# Editing a nanobody against a VapC family toxin

The nanobody covered a patch of helices and connecting loops on a type II toxin-antitoxin system VapC family toxin from Cutibacterium granulosum. Valine, leucine and methionine side chains gave this surface a hydrophobic part, alongside charged residues, neighbouring glutamines and a loop of small residues with accessible backbone. All structures and binding effects described here were computed, and experiments might show otherwise.

Target sequence: MIVDTSAIVAVLRDEDDSAELEAKLRSATCLKISAATVLELAFVMRASGPGTVDAVVQQLGLRVLDVNDEHVKWARIGMEKYGRGSGSRAKLNLGDCFSYGAAMAVGEPLLFKGHDFVHTDVPQA

Starting nanobody: EVQLVESGGRLVRTGGSLRLSCAASGSTSSTYLMGWFRQAPGKEREVVALIFLRLGTTWHADFVKGRFTISRDNAKNTVYLQMNSLKPEDTAVYYCAALPSKDFLAYWGQGTQVTVSS

Folding the sequences together gives this model.
């Protein structure tokens, strides 16, 4: 299972529907996150104190995936099909494209919250 | 808004034990993460232990694992750090932190000095 920033933020901030996301995080046998997604999380949490993001990644048991050529190939496909200016309702930003790319390259469903990925062909976790 | 007051820091001998307390006041119902950070002279502030309030779990940095334990008393709205087997390298100012649900902006206490003598 690939985890997007939106799912982590929803659980940490106790957002609506976070209980369902938390249950999926607890039940998964292997949680994975793109290294690019970890950087996006670090920007979101930049005011949370040093080392907090690393602690979150470790506590959730997230396996950090390197961003390789195959991940980038799929991220570019996601950008072309679903990115800003594509005409898609998804309107994926740069961070979303890395989560999309990781999920498609690895062949695993994506765990997310919000509207961005609902209008894409990514399998939902 | 959350206000944090640390207490319990003092001078202890190597191998000794100490319990730090952090009393939280204000709107704590929206806080999703609380914890302890420390800063030794000439060093950067570093995370020691966290409580993930939503997940109901705790995390401890490797350099304190097995020696320090973070806990919370919800009735007293207080977070604790139990520090056992203290070493001179644990000498630092210890800060309590809270992250409310909005903007991931940490609120910090004023800090409490822990000094471990050989």
């Amino acid at each position: 299972m690939i985890v997007d920033t939106s799912a982590i933020v929803a659980v940490l901030r106790d957002e609506d529907d976070s209980a369902e996301l938390e249950a999926k995080l607890r039940s998964a046998t292997c949680l994975k996150i793109s290294a690019a997604t970890v950087l996006e999380l670090a920007f979101v949490m930049r005011a949370s104190g040093p080392g907090t993001v690393d602690a979150v990644v470790q506590q959730l048991g997230l396996r950090v995936l390197d961003v390789n050529d195959e991940h980038v190939k799929w991220a570019r496909i996601g950008m072309e099909k679903y990115g800003r200016g594509s005409g898609s309702r998804a309107k994926l930003n740069l961070g979303d494209c890395f989560s999309y790319g990781a999920a498609m390259a690895v062949g695993e469903p994506l765990l997310f919250k919000g509207h961005d990925f609902v209008h894409t062909d990514v399998p939902q976790a | 808004e959350v206000q944090l007051v640390e207490s319990g820091g003092r001078l202890v001998r190597t191998g000794g034990s100490l319990r730090l307390s952090c009393a939280a006041s204000g709107s704590t119902s929206s806080t999703y993460l609380m914890g302890w950070f420390r800063q030794a002279p000439g060093k950067e502030r570093e995370v020691v232990a966290l409580i993930f309030l939503r997940l109901g779990t705790t995390w401890h940095a490797d350099f304190v694992k097995g020696r320090f334990t973070i806990s919370r008393d919800n009735a007293k709205n207080t977070v604790y750090l139990q520090m056992n087997s203290l070493k001179p390298e644990d000498t630092a100012v210890y800060y309590c932190a809270a992250l409310p649900s909005k903007d991931f902006l940490a609120y910090w206490g004023q800090g409490t000095q822990v000094t471990v003598s050989s």

Numbering runs sequentially along each chain and follows no antibody scheme. In the starting model, CDR1 touched target Leu12, CDR2 reached from target Asp14 and Glu22 to Gln58 and Gln59, and CDR3 lay against target Arg13, Val44, Met45 and Ser48. The framework covered target Gly49 to Gly51.

## Y32L

Y32L, in CDR1, was predicted to weaken binding relative to the start. The tyrosine had rested on target Leu12. Leucine kept that contact and added target Arg13, but binder Arg54 lost its salt bridge to target Glu22, which may have outweighed the extra packing.

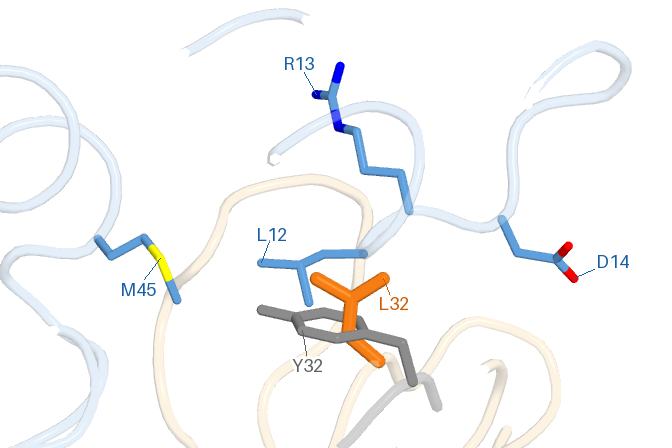
Y32L, with the old side chain gray, the new one orange, and target Leu12, Arg13, Asp14 and Met45 blue. In every panel, a dashed line is a polar contact in that particular model; some don't hold up in repeat predictions, and the text doesn't count them.

## Y32F and L55V

Pairing Y32F with the CDR2 edit L55V left predicted binding about the same, and neither was kept. Phenylalanine still lay on target Leu12, so that contact did not need the hydroxyl. Binder Leu55 had packed against target Val11 and Glu22, with a backbone hydrogen bond to Arg26, whereas the shorter valine only grazed Glu22 and Arg26. In CDR3, Ser101 lost a backbone hydrogen bond to target Arg13 while Phe104 gained one to target Ser48, perhaps offsetting the losses.

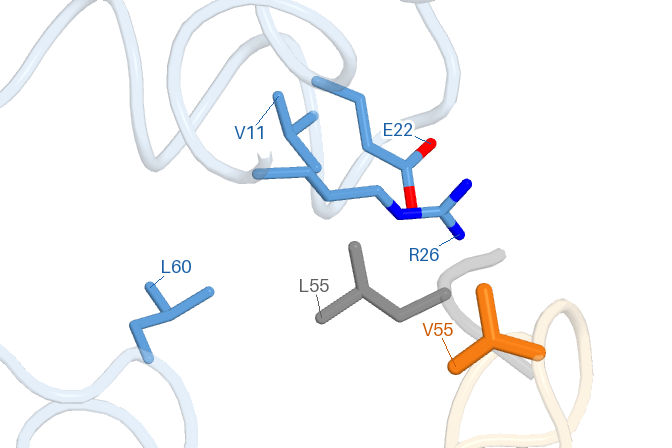
L55V beside target Val11, Glu22, Arg26 and Leu60.

## Y32D

Y32D was predicted to weaken binding severely. The design could not be placed reliably, so its contacts are unknown. A likely difficulty was that a short, strongly hydrated carboxylate replaced a ring that had covered hydrophobic target Leu12.

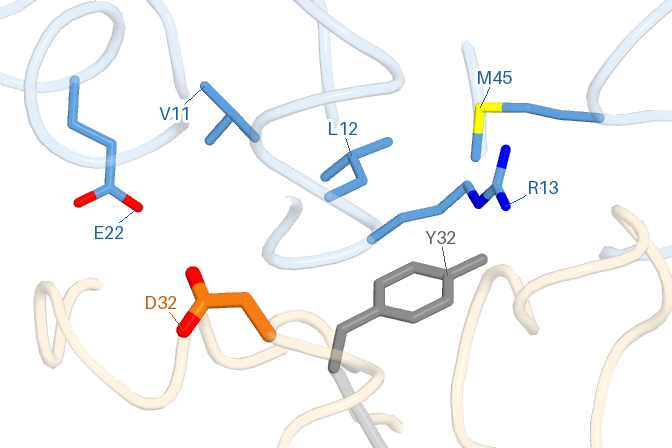
Y32D with target Val11, Leu12, Arg13, Glu22 and Met45.

## R54L

Much weaker binding was predicted for R54L, in CDR2. Arginine had formed salt bridges with target Asp14 and Glu22 and a hydrogen bond to Ser18. No dependable pose emerged with leucine, which can make none of these bonds and probably suited the acidic surroundings poorly. The start remained the running best.

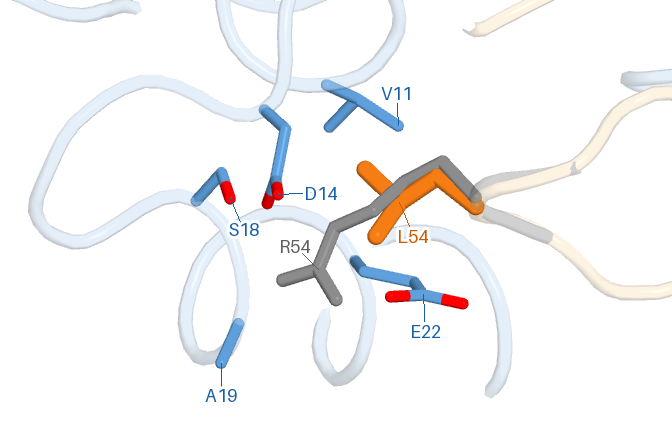
R54L with target Val11, Asp14, Ser18 and Glu22.

## L33Q and F52L

Together, L33Q in CDR1 and F52L in CDR2 made little difference to predicted binding and were not carried forward. Binder Leu33 had only brushed target Thr52, while glutamine reached target Leu12 and hydrogen-bonded to Gln59. Binder Phe52 had spanned target Leu12, Val56 and Gln59, and the smaller leucine retained only Gln59. The nanobody shifted, gaining contacts with target Asp14, Ala55 and Gln59 as framework Phe37 and Val47 left target Gly49 to Gly51. Gains and losses apparently balanced.

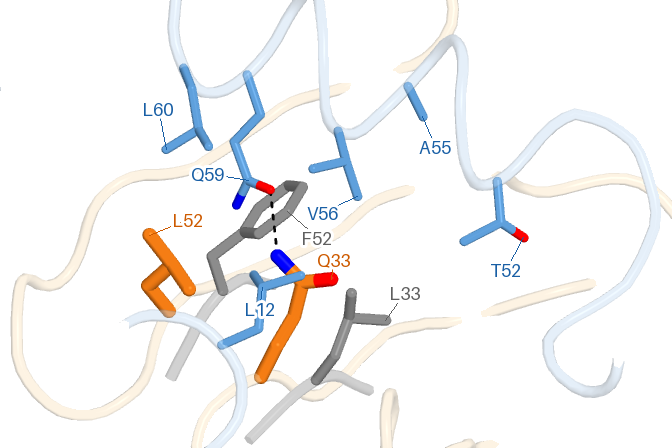
F52L and L33Q near target Leu12, Thr52, Val56 and Gln59.

## R54S

R54S was predicted to strengthen binding, and this design became the running best. Serine gave up the salt bridges to target Asp14 and Glu22 and instead hydrogen-bonded to the backbone of target Val11 and Leu12. The gain came even though binder Trp59 lost its packing on target Gln59, and binder Ala106 its contacts with target Ala47 and Ser48. Exposed salt bridges often yield little once desolvation and the ordering of a long side chain are paid for, so a compact hydroxyl meeting backbone may have been the better trade.

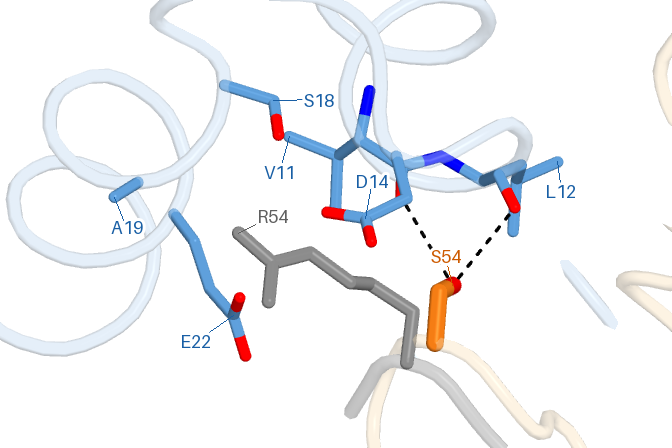
R54S beside target Val11, Leu12, Asp14 and Glu22.

## L50D

On the Ser54 background, the CDR2 edit L50D weakened predicted binding sharply. Leucine had made only glancing contact with target Thr52 and Ala55, yet the aspartate design had no trustworthy pose. The position may have been too sheltered from water to accept an unpaired charge.

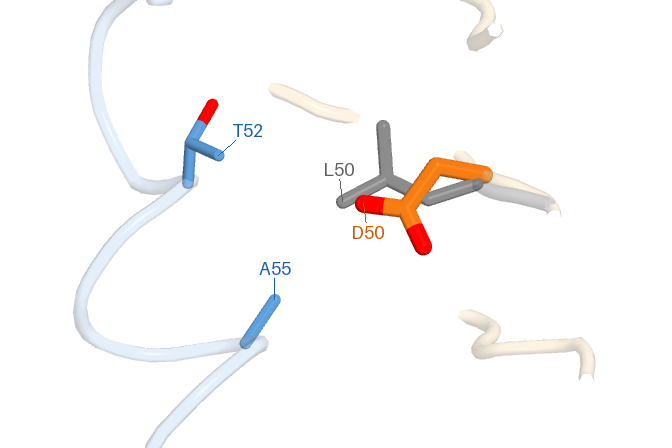
L50D laid onto the earlier design's pose, with target Thr52 and Ala55.

## Y32H

With Y32H, predicted binding was essentially unchanged, and the running best kept its tyrosine. That ring now lay against target Leu12 and Arg13. Histidine held both, added target Asp14 and hydrogen-bonded to the backbone of target Arg13, while CDR3 gained backbone bonds to target Ala47 and Ser48. The contacts do not explain why no benefit followed.

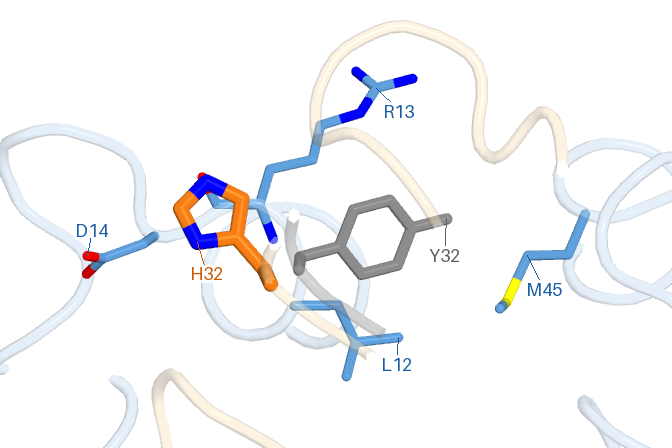
Y32H beside target Leu12, Arg13, Asp14 and Met45.

## L50E

L50E was predicted to weaken binding greatly. As with aspartate, no reliable placement was found once an acid replaced the leucine near target Thr52 and Ala55. The extra methylene brought no rescue, suggesting that the trouble lay in charge more than reach.

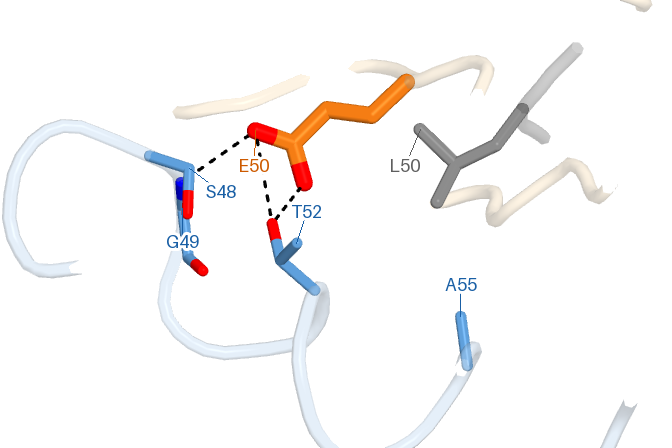
L50E with target Ser48, Gly49, Thr52 and Ala55.

## T57S and L99I

Combining T57S in CDR2 with L99I in CDR3 strengthened predicted binding, and both joined R54S in the running best. Serine preserved threonine's hydrogen bond to target Gln59, and isoleucine sat against target Ser48 as leucine had. The visible gains lay elsewhere: binder Trp59 packed against target Gln59 again, and the backbone of binder Phe104 formed hydrogen bonds with target Ser48. Small changes of shape may have let the loops settle more closely, although neither edit can be credited alone.

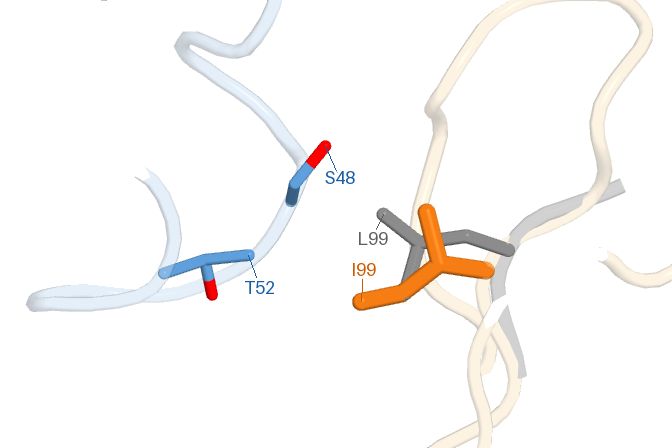
L99I beside target Ser48 and Thr52.

## F104L

Weaker binding was predicted for the CDR3 edit F104L. The phenyl ring had contacted target Val9, Leu12, Arg13, Val44 and Met45. Leucine kept only the packing against Arg13, plus a backbone hydrogen bond to target Ser48. Although hydrophobic, it seemed too small to span this largely nonpolar site.

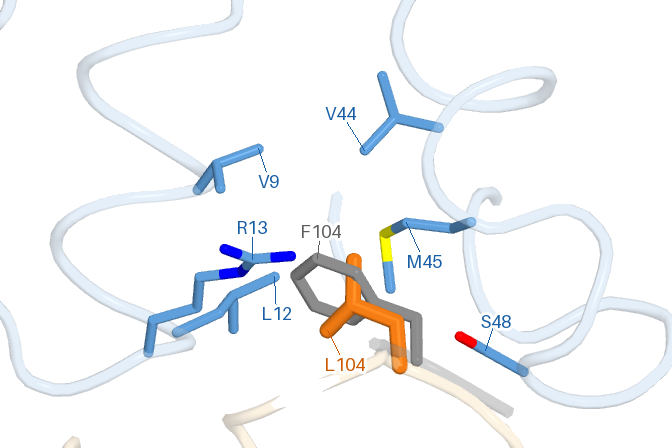
F104L among target Val9, Leu12, Arg13, Val44, Met45 and Ser48.

## W59N

W59N, in CDR2, was predicted to weaken binding. Tryptophan had lain along target Ala55, Gln58 and Gln59 and hydrogen-bonded to Gln58. Asparagine still bonded to Gln58 and touched Ala55, but no longer packed against the glutamines. This suggested that the indole's broad face on the helix mattered beyond its hydrogen bond.

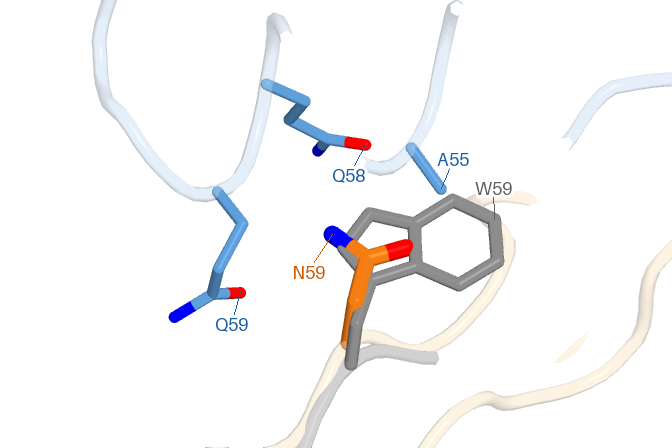
W59N against target Ala55, Gln58 and Gln59.

## S54D

Predicted binding weakened steeply with S54D. Serine's hydrogen bond to the backbone of target Val11 disappeared, and the aspartate sat against target Asp14, with Glu22 also close. Repulsion between carboxylates, together with the loss of a hydrogen-bond donor, was the likely cause.

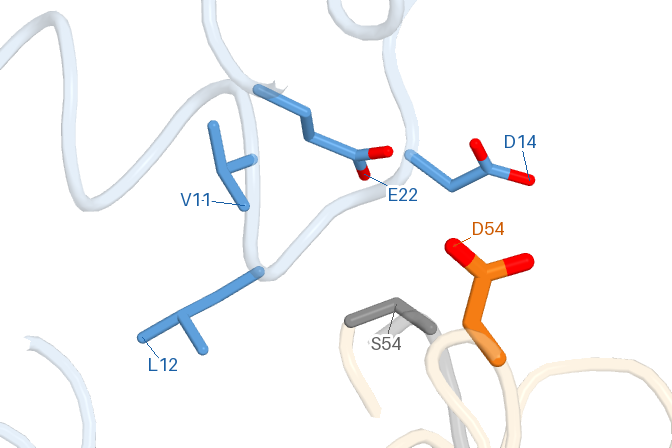
S54D near target Val11, Leu12, Asp14 and Glu22.

## S54I and K102Q

The design carrying S54I and the CDR3 edit K102Q was predicted to bind more weakly. Isoleucine leaned on target Asp14 but could not replace serine's bond to the target Val11 backbone. At binder position 102, lysine and glutamine alike only skimmed target Arg13. The lost hydrogen bond makes S54I the likelier cause, though the edits were not separated.

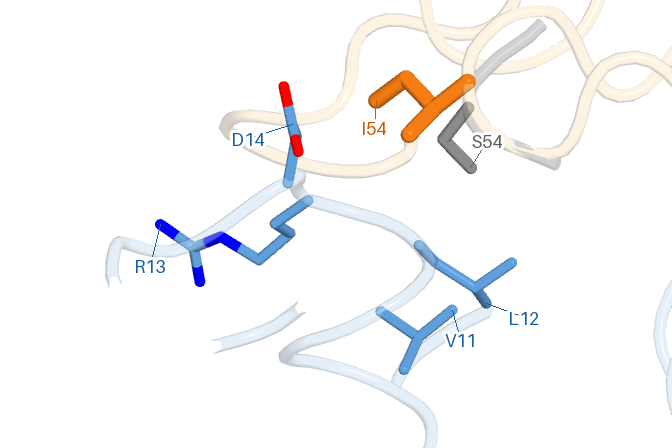
S54I beside target Val11, Leu12, Arg13 and Asp14.

## F104Q

For F104Q, the prediction was a large weakening of binding. The ring's packing against target Val9, Leu12, Arg13, Val44 and Met45 vanished, as did the backbone bonds to target Ser48, and glutamine merely grazed target Ala47. Binder Ala106 also lost its packing on Ser48. A polar amide probably could not seat this part of CDR3, where leucine had retained a partial hold.

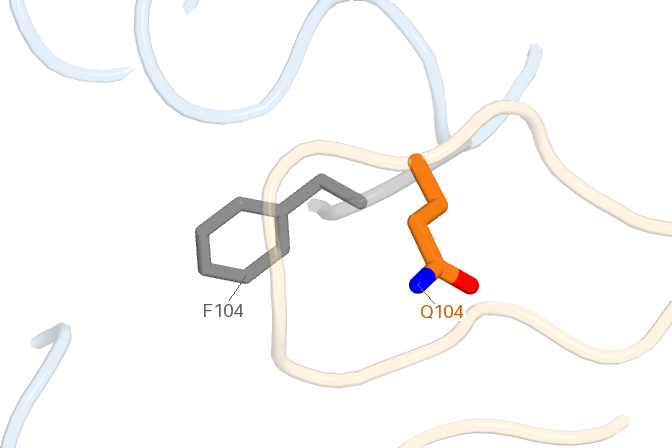
F104Q, with the old binder laid onto the new pose.

## Y32M

Y32M was predicted to strengthen binding and entered the running best. Tyrosine had by now been contacting target Leu12 and Met45, while methionine packed only against Leu12. Elsewhere, binder Ser54 gained contact with target Asp14, and the backbones of binder Thr58 and Lys102 hydrogen-bonded to target Gln59 and Arg13, respectively. A flexible, unbranched side chain may have covered Leu12 while letting neighbouring loops adjust. Branched leucine had fared worse than tyrosine, though on a different background.

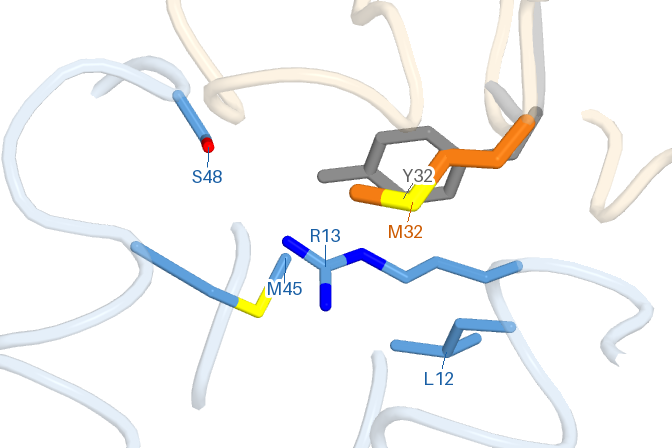
Y32M near target Leu12, Arg13, Met45 and Ser48.

## K102Y

K102Y had no appreciable effect on predicted binding and was not kept. Lysine's backbone hydrogen bond to target Arg13 gave way to a marginal contact from tyrosine, suggesting that neither this bond nor the positive charge contributed much.

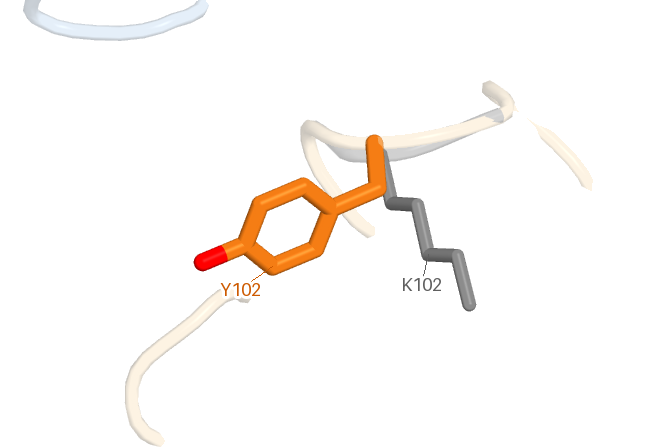
Close-up of K102Y in the binder.

## The overall best: Y32M, R54S, T57S and L99I

The best design carried these four edits and was predicted to bind far more strongly than the start, with a confidently modelled interface.

Final nanobody: EVQLVESGGRLVRTGGSLRLSCAASGSTSSTMLMGWFRQAPGKEREVVALIFLSLGSTWHADFVKGRFTISRDNAKNTVYLQMNSLKPEDTAVYYCAAIPSKDFLAYWGQGTQVTVSS

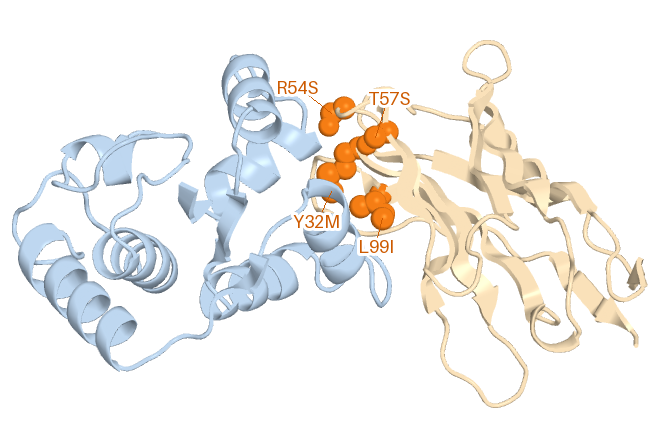
The whole final complex, with the target pale blue, the binder pale orange and the side chains that differ from the start as orange spheres.

## What this target wants from a binder

The predictions favored large aromatics at two binder positions: Phe104 against target Val9, Arg13, Val44 and Met45, and Trp59 along target Ala55, Gln58 and Gln59. Around them, the best design retained Phe52 on target Leu12 and Val56, Leu55 on target Val11 and Glu22, and CDR3 backbone bonds and framework packing along the target loop from Ala47 to Gly51. Binder Ser57 and Ile99 were favored as a pair.

At binder position 54, the preference was for a small, neutral hydroxyl able to bond to target backbone, even over an arginine that matched the nearby acids. At position 32, it was for flexible, hydrophobic methionine on target Leu12, with aromatic rings tolerated. Position 102 appeared permissive.

The predictions argued most strongly against acids at binder positions 32, 50 and 54, leucine at 54 and glutamine at 104. They also disfavored leucine at 32 or 104, asparagine at 59 and, less certainly, isoleucine at 54.